Q: How does a binder cover a surface that mixes charged arginines with exposed aromatic and aliphatic side chains? That is the problem at this site on pyridoxamine 5'-phosphate oxidase from Pseudonocardiaceae.

The target sequence is: MVAGKPVTLDAVTEDLAEIVTRIIWSTVSTTDRLGRPRTRVMHPVWEITAESVVGFVGTRRTPVKVAHIARSPWVTCAYWSPDHDAAFVDCHVTWVGSEAWDRLAAGYDPTTLWPDGPSSPDFAAWQLRPYRIQIIRGADVAKGLPTSLWTADTTTDVVN

The starting minibinder, 75 residues long, is: SMVAERIYALLDLLKPYMPDIVYIALINAVNDDDANEAFKVIKTYYDRHGKKHEKKDLLKELYEIIKAWQDYKNS

Computed backbone of the complex, before any changes:
Amino acid sequence: MVAGKPVTLDAVTEDLAEIVTRIIWSTVSTTDRLGRPRTRVMHPVWEITAESVVGFVGTRRTPVKVAHIARSPWVTCAYWSPDHDAAFVDCHVTWVGSEAWDRLAAGYDPTTLWPDGPSSPDFAAWQLRPYRIQIIRGADVAKGLPTSLWTADTTTDVVN
Amino acid sequence: SMVAERIYALLDLLKPYMPDIVYIALINAVNDDDANEAFKVIKTYYDRHGKKHEKKDLLKELYEIIKAWQDYKNS
Repeated sequence: MVAGKPVTLDAVTEDLAEIVTRIIWSTVSTTDRLGRPRTRVMHPVWEITAESVVGFVGTRRTPVKVAHIARSPWVTCAYWSPDHDAAFVDCHVTWVGSEAWDRLAAGYDPTTLWPDGPSSPDFAAWQLRPYRIQIIRGADVAKGLPTSLWTADTTTDVVN
Repeated sequence: SMVAERIYALLDLLKPYMPDIVYIALINAVNDDDANEAFKVIKTYYDRHGKKHEKKDLLKELYEIIKAWQDYKNS
């Protein structure tokens, strides 16, 4: 089995956009202080162009999330569907605040969880900066075709 | 554990009657044993929707058990 054919970002962005829009919910893995993974379901809102992918997750600064991200600011966002389409988006995470609100609002109504708006003291967000994206189409795998794999160049790609 | 089991049971019954993002947030908070987060989520939803909710009695019970759980954890 081919682990993935290296491709440029623009070769994965259309498939990524289709998969995240159709599946919606992501299983997101963080790492505890002992290096063990912990997962939960989250709703990233992605901004995708041929040249750029960035994600935003509305959240709160809960003790588990604060401790895990402080220990390791890296997450994996996994998407899977019963037809065996999948996307894996490995990201650097930063905490952001009210500036993420309008970005989240492109995907859902954030007042459902934060009715007082972007200045609510309970509102926080992650910005997700991908450094590795793998796209798996179940039909391609069934035919023995390679999956598509993009990796960021050096640290300059991750920072953006 | 018995508190968490009752919360999960109420969430199973209420799942078709609340937004997915609220349901998932409550599940995540209970899985993390985070009563403060669970209460923030349920209070936000209940304050806006509880009085006119089509399952208002179940939703009130969920609110009350999460509040009691939070009170116990913070005592």

A: Every structure and binding effect here comes from computation, not from measurement. In the starting model, the binder's second helix lays Asp20, Ile21 and Ile24 against target Trp25, while Asn28 and Asp32 meet a target strand. On the third helix, Glu37 and Lys40 form salt bridges with target Arg60 and Asp122, respectively, and Thr44 and Arg48 rest against target Pro115.

Q: What does D34A do in the first round?

A: It scores below the start. Binder Asp34 sits in a loop and only grazes target Thr62 and Pro63. Alanine removes its carboxylate, and the binder's placement becomes uncertain, which such light contacts do not explain.

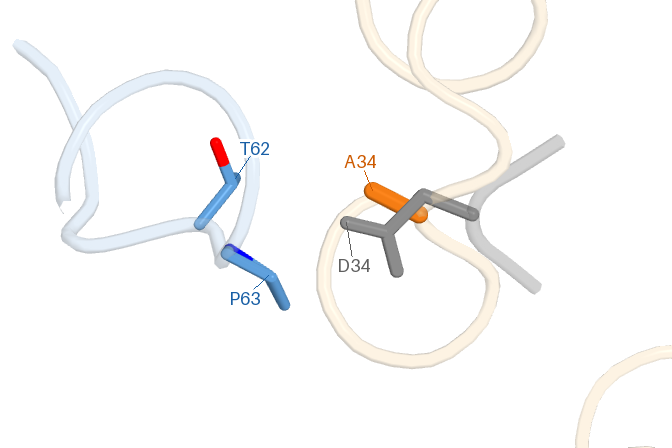
D34A is shown with the old side chain in gray, the new one in orange, and target Thr62 and Pro63 in blue. These views use one predicted model apiece and draw its polar contacts as dashes; some don't hold up in repeat predictions, and the text doesn't count them.

Q: What about E37R, on the third helix?

A: That scores far below the start. Binder Glu37 lies against target Thr62 and pairs with Arg60, whereas the variant has no reliable bound arrangement. The charge reversal probably turns attraction to Arg60 into repulsion.

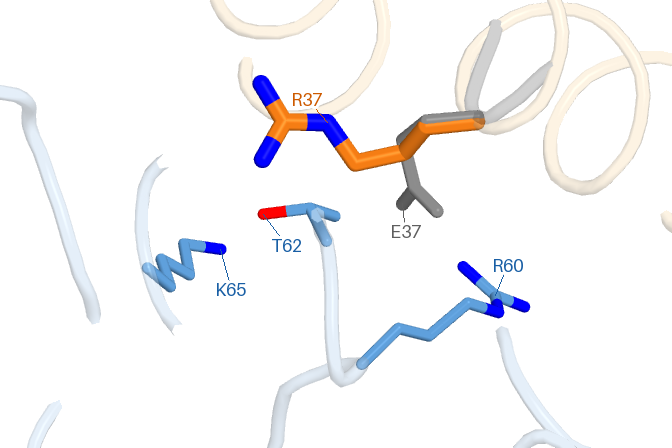
E37R is laid onto the earlier design's pose, beside target Arg60, Thr62 and Lys65.

Q: Back in the loop, how does D34Q fare?

A: It scores far below the start. Glutamine is longer than aspartate and neutral, and the faint contact with target Thr62 and Pro63 gives way to an uncertain complex. Polarity alone seems insufficient here.

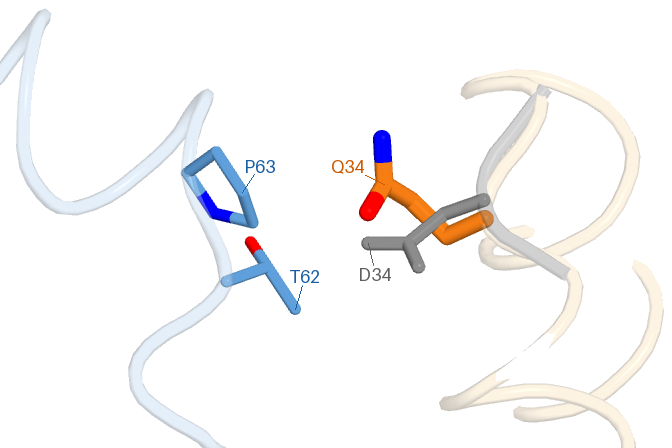
D34Q appears with target Thr62 and Pro63.

Q: And D34N?

A: This too scores far below the start, with no dependable placement. Asparagine nearly matches aspartate in shape, so the negative charge may be what matters, perhaps because this face of the target is rich in arginine.

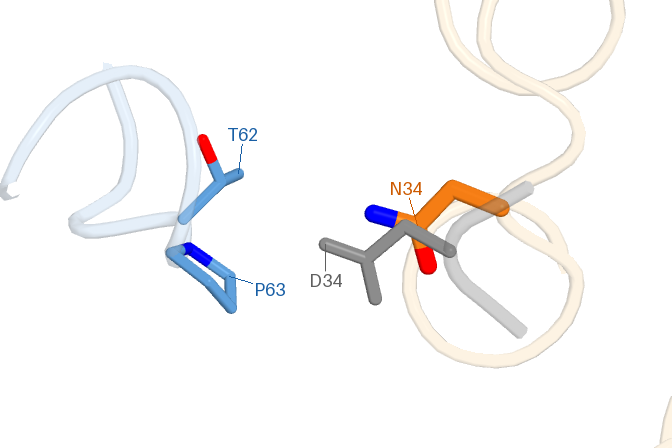
Target Thr62 and Pro63 are drawn beside D34N.

Q: What happens with D34W?

A: The variant scores far below the start. Tryptophan offers much more surface to target Thr62 and Pro63, yet no clear binding mode emerges. All four replacements remove the charge of binder Asp34, a plausible common cause, though the aspartate might also help shape its own loop.

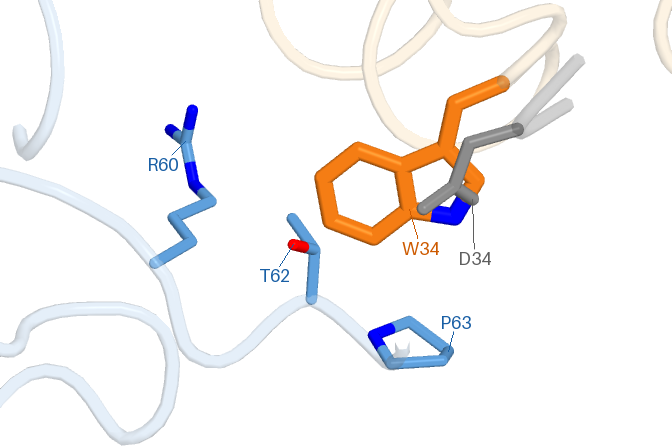
D34W is shown near target Arg60, Thr62 and Pro63.

Q: How does I21Y, on the second helix, compare?

A: It scores far below the starting design. Binder Ile21 nestles among target Trp25, Tyr108, Thr112 and Leu113, and with tyrosine the prediction cannot settle on a complex. This largely nonpolar hollow probably suits a compact branched side chain better than a long ring.

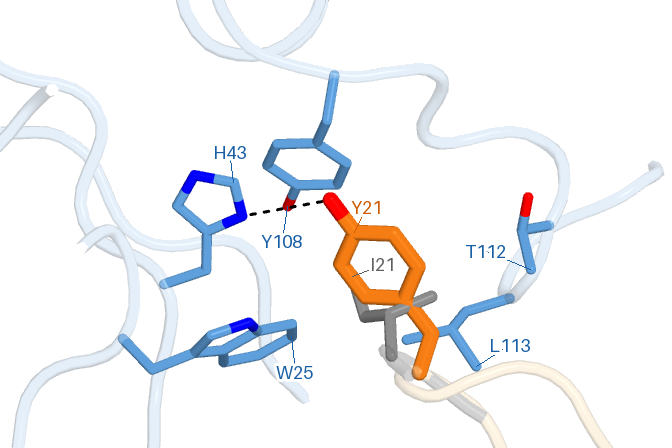
I21Y is drawn among target Trp25, His43, Tyr108, Thr112 and Leu113.

Q: What comes of V41I, on the third helix?

A: It scores above the start and is carried forward. Like valine, isoleucine only brushes target Arg60 and Leu113. Its extra carbon may fill space better, but the contacts show no clear reason for the gain.

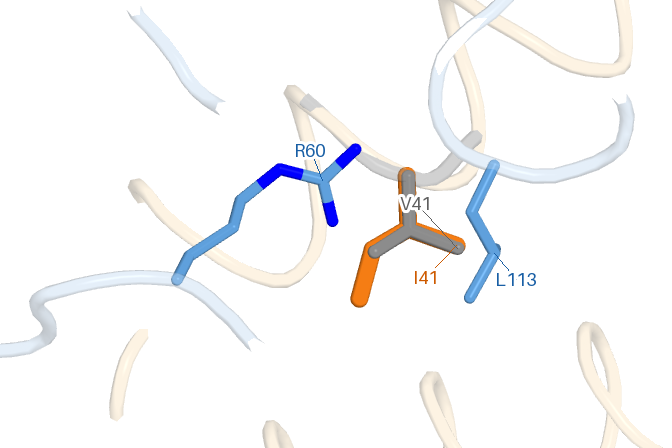
V41I appears with target Arg60 and Leu113.

Q: With that in place, what does E37D do?

A: The result scores above V41I alone, making V41I+E37D the best design so far. Binder Asp37 keeps the salt bridge to target Arg60 and the contact with Thr62. It no longer lies along Arg60 as glutamate does, and binder Ile41 now presses against that arginine. The shorter acid may leave room for its neighbor while preserving the charge pair.

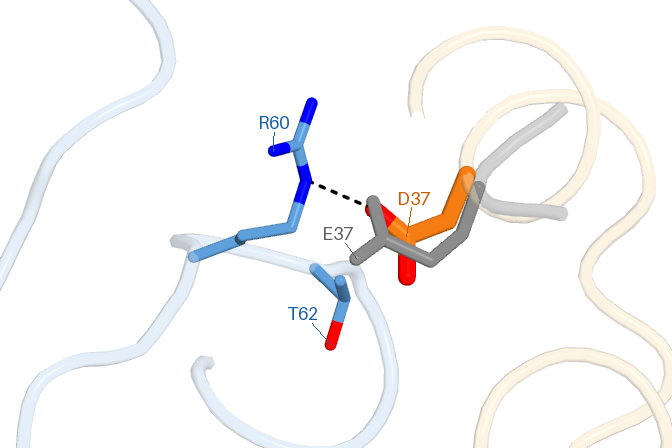
E37D is shown beside target Arg60 and Thr62.

Q: How does I41P turn out?

A: It scores far below the best design so far. Binder Ile41 leans on target Arg60, but the proline variant cannot be placed with confidence. Proline lacks the backbone amide hydrogen that a helix uses, so it probably distorts the third helix.

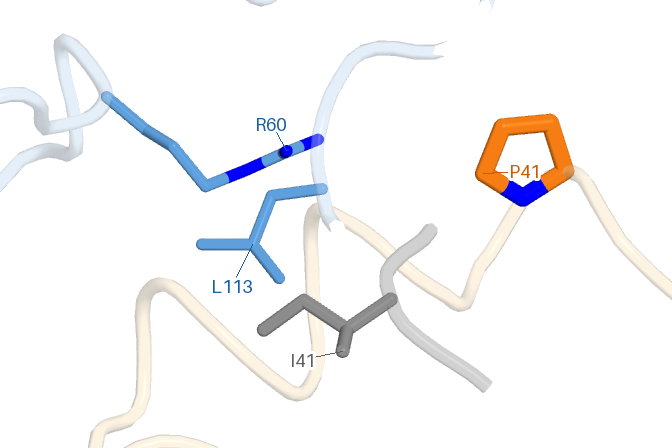
I41P is overlaid on the earlier design's pose, with target Arg60 and Leu113.

Q: And I41M at the same position?

A: Methionine also scores far below isoleucine. It settles against target Leu113 in place of Arg60. That shift suggests that a branched side chain held against the arginine is worth more than a flexible one reaching elsewhere.

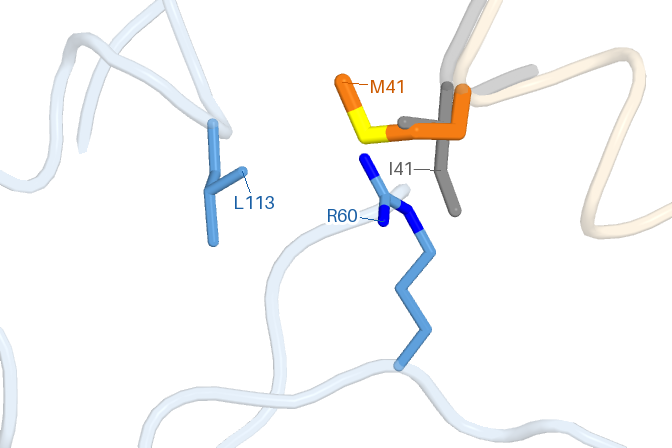
Target Arg60 and Leu113 are drawn with I41M.

Q: What is the effect of D32V, on the second helix?

A: This round scores far below V41I+E37D. Binder Asp32 forms a salt bridge with target Arg38 and touches Val64. Valine cannot supply that charge pair, a likely reason that the modelled complex becomes unreliable.

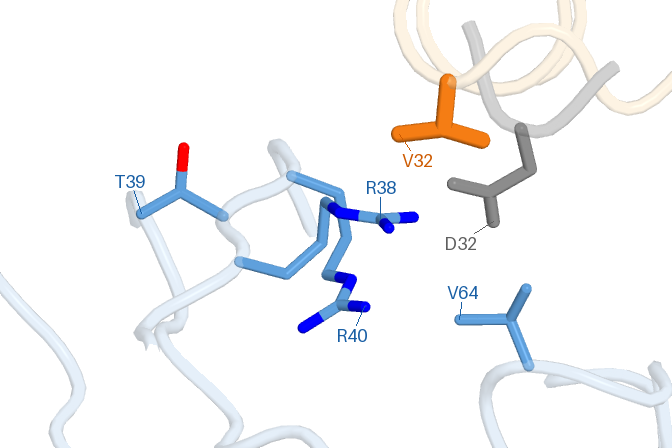
D32V is shown with target Arg38, Thr39, Arg40 and Val64.

Q: What about V22W, on the same helix?

A: It scores far below the best design so far. Binder Val22 skims target Thr112 and Leu113, while tryptophan sits firmly against both, and binder Arg48 gains a hydrogen bond to the Thr112 backbone. However, binder Pro19 and Ile21 lose their contact with Thr112, and Ile41 loses target Arg60. The bulky ring seems to gain its contacts by displacing more useful ones.

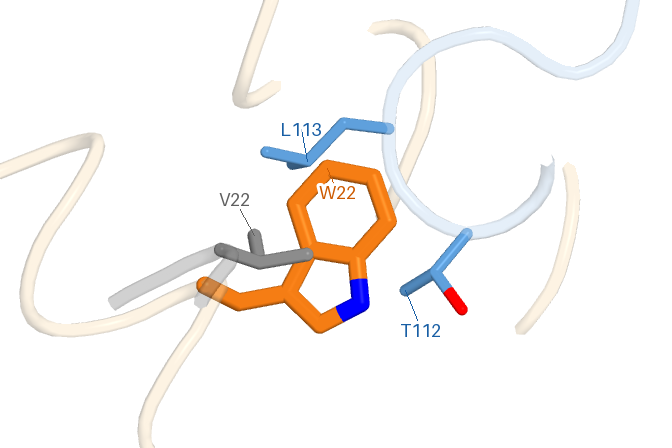
V22W appears beside target Thr112 and Leu113.

Q: Where does D37Q land?

A: Glutamine scores far below aspartate. Binder Asp37 engages target Arg60 and Thr62, and the neutral amide leaves the binding geometry in doubt. Together with E37R, this points to a need for negative charge opposite Arg60.

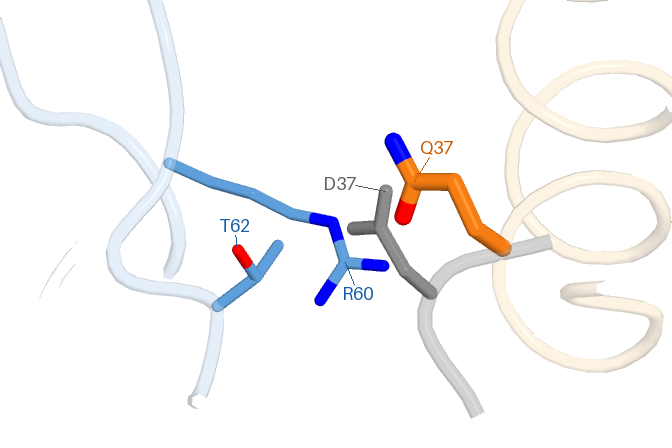
D37Q is drawn with target Arg60 and Thr62.

Q: How does N28Q, on the second helix, do?

A: It scores far below the best design so far. Binder Asn28 rests against target Arg40 and hydrogen-bonds to the backbone of target Val41. Glutamine carries the same amide one carbon farther out and yields no trustworthy complex, so it may be too long for the space.

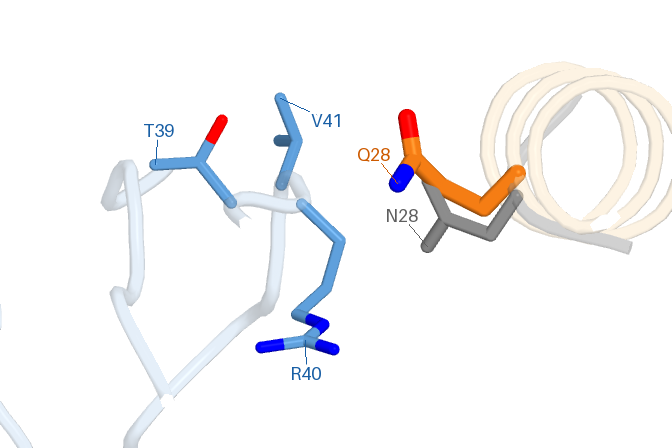
N28Q is shown near target Thr39, Arg40 and Val41.

Q: One helical turn away, what does I24Y do?

A: It scores above V41I+E37D and joins those replacements in the best design so far. Binder Tyr24 meets the same target residues as isoleucine, Trp25 and Val41. Its broad aromatic ring may cover them more fully, although the unchanged partners leave that an inference.

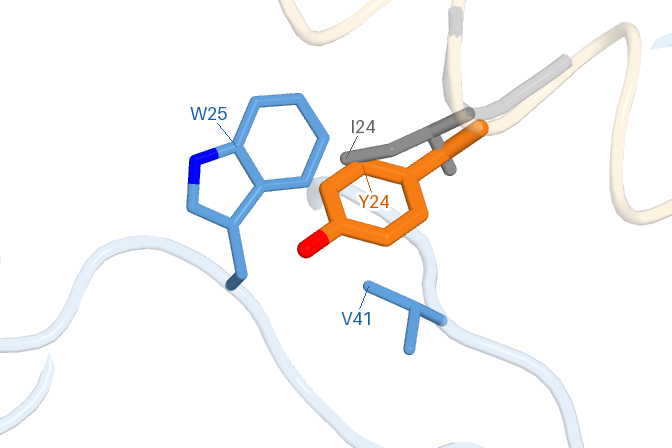
I24Y appears with target Trp25 and Val41.

Q: On that background, what about N28T?

A: The two designs score about level, and Asn28 stays. Threonine keeps the contact with target Arg40 but loses the hydrogen bond to the backbone of target Val41. Taken with N28Q, this suggests that compact size matters more here than that bond.

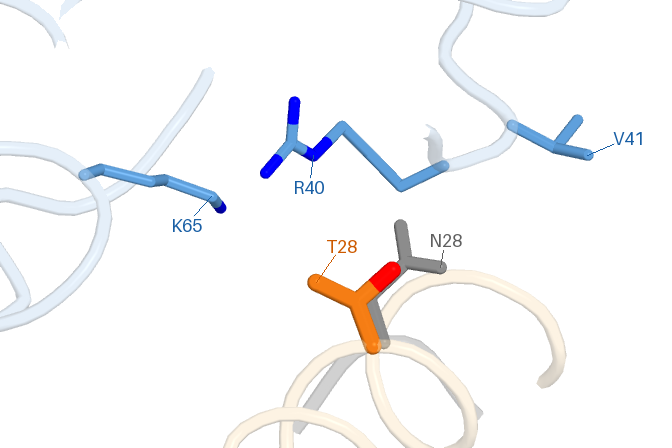
N28T is drawn beside target Arg40, Val41 and Lys65.

Q: What does K56P do on the fourth helix?

A: It scores about the same as the best design so far and is not kept. Neither lysine nor proline makes lasting contact with the target, which may be why proline is tolerated here, unlike at binder position 41.

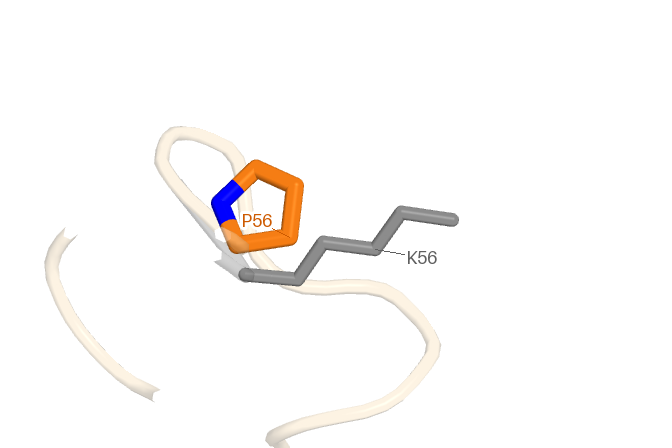
K56P is shown with no target residue close enough to be drawn.

Q: How does I21W fare?

A: It scores far below the best design so far. Tryptophan still reaches target Trp25, Thr112 and Leu113 but loses isoleucine's contact with Tyr108, and binder Pro19 comes away from Thr112. As with tyrosine, the ring is probably too large to seat well.

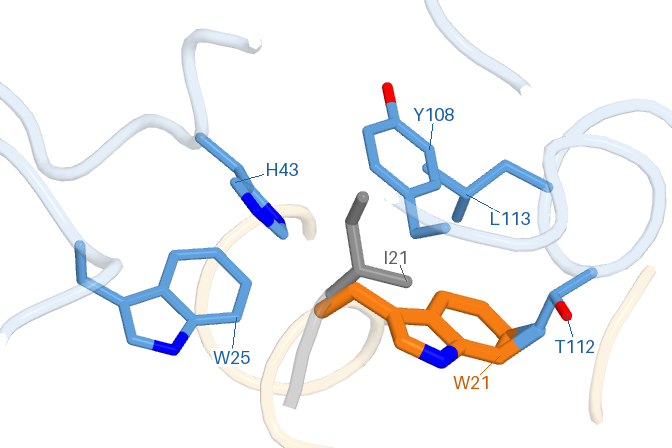
I21W appears among target Trp25, His43, Tyr108, Thr112 and Leu113.

Q: Which design is best overall?

A: The one carrying I24Y+E37D+V41I, which scores far above the start and has a confidently predicted interface.

Its sequence is: SMVAERIYALLDLLKPYMPDIVYYALINAVNDDDANDAFKIIKTYYDRHGKKHEKKDLLKELYEIIKAWQDYKNS

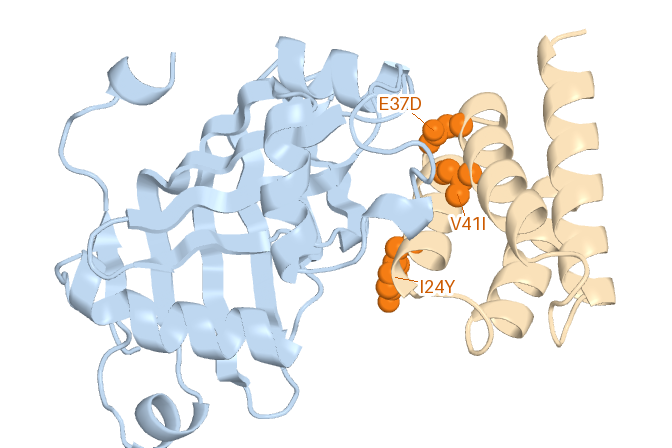
The whole final complex is shown with the target in pale blue, the binder in pale orange, and the side chains that differ from the start as orange spheres.

Q: So what does this target want from a binder?

A: The predictions favor acids facing its arginines: binder Asp32 at target Arg38, and Asp37, in preference to glutamate, at Arg60. They also favor keeping binder Asp34, despite its scant contacts.

For packing, they favor a compact Ile21 in the hollow by target Trp25 and Tyr108, an aromatic Tyr24 over target Trp25 and Val41, and a branched Ile41 against target Arg60. Binder position 28 suits a small polar residue, asparagine or threonine, beside target Arg40. Binder Pro19, Asp20, Lys40, Thr44 and Arg48 complete the modelled interface, though no round tests them.

The changes to avoid, for predicted binding, are removing or reversing the negative charges at binder positions 32, 34 and 37, putting large rings at 21 or 22, lengthening the amide at 28, and placing proline or methionine at 41.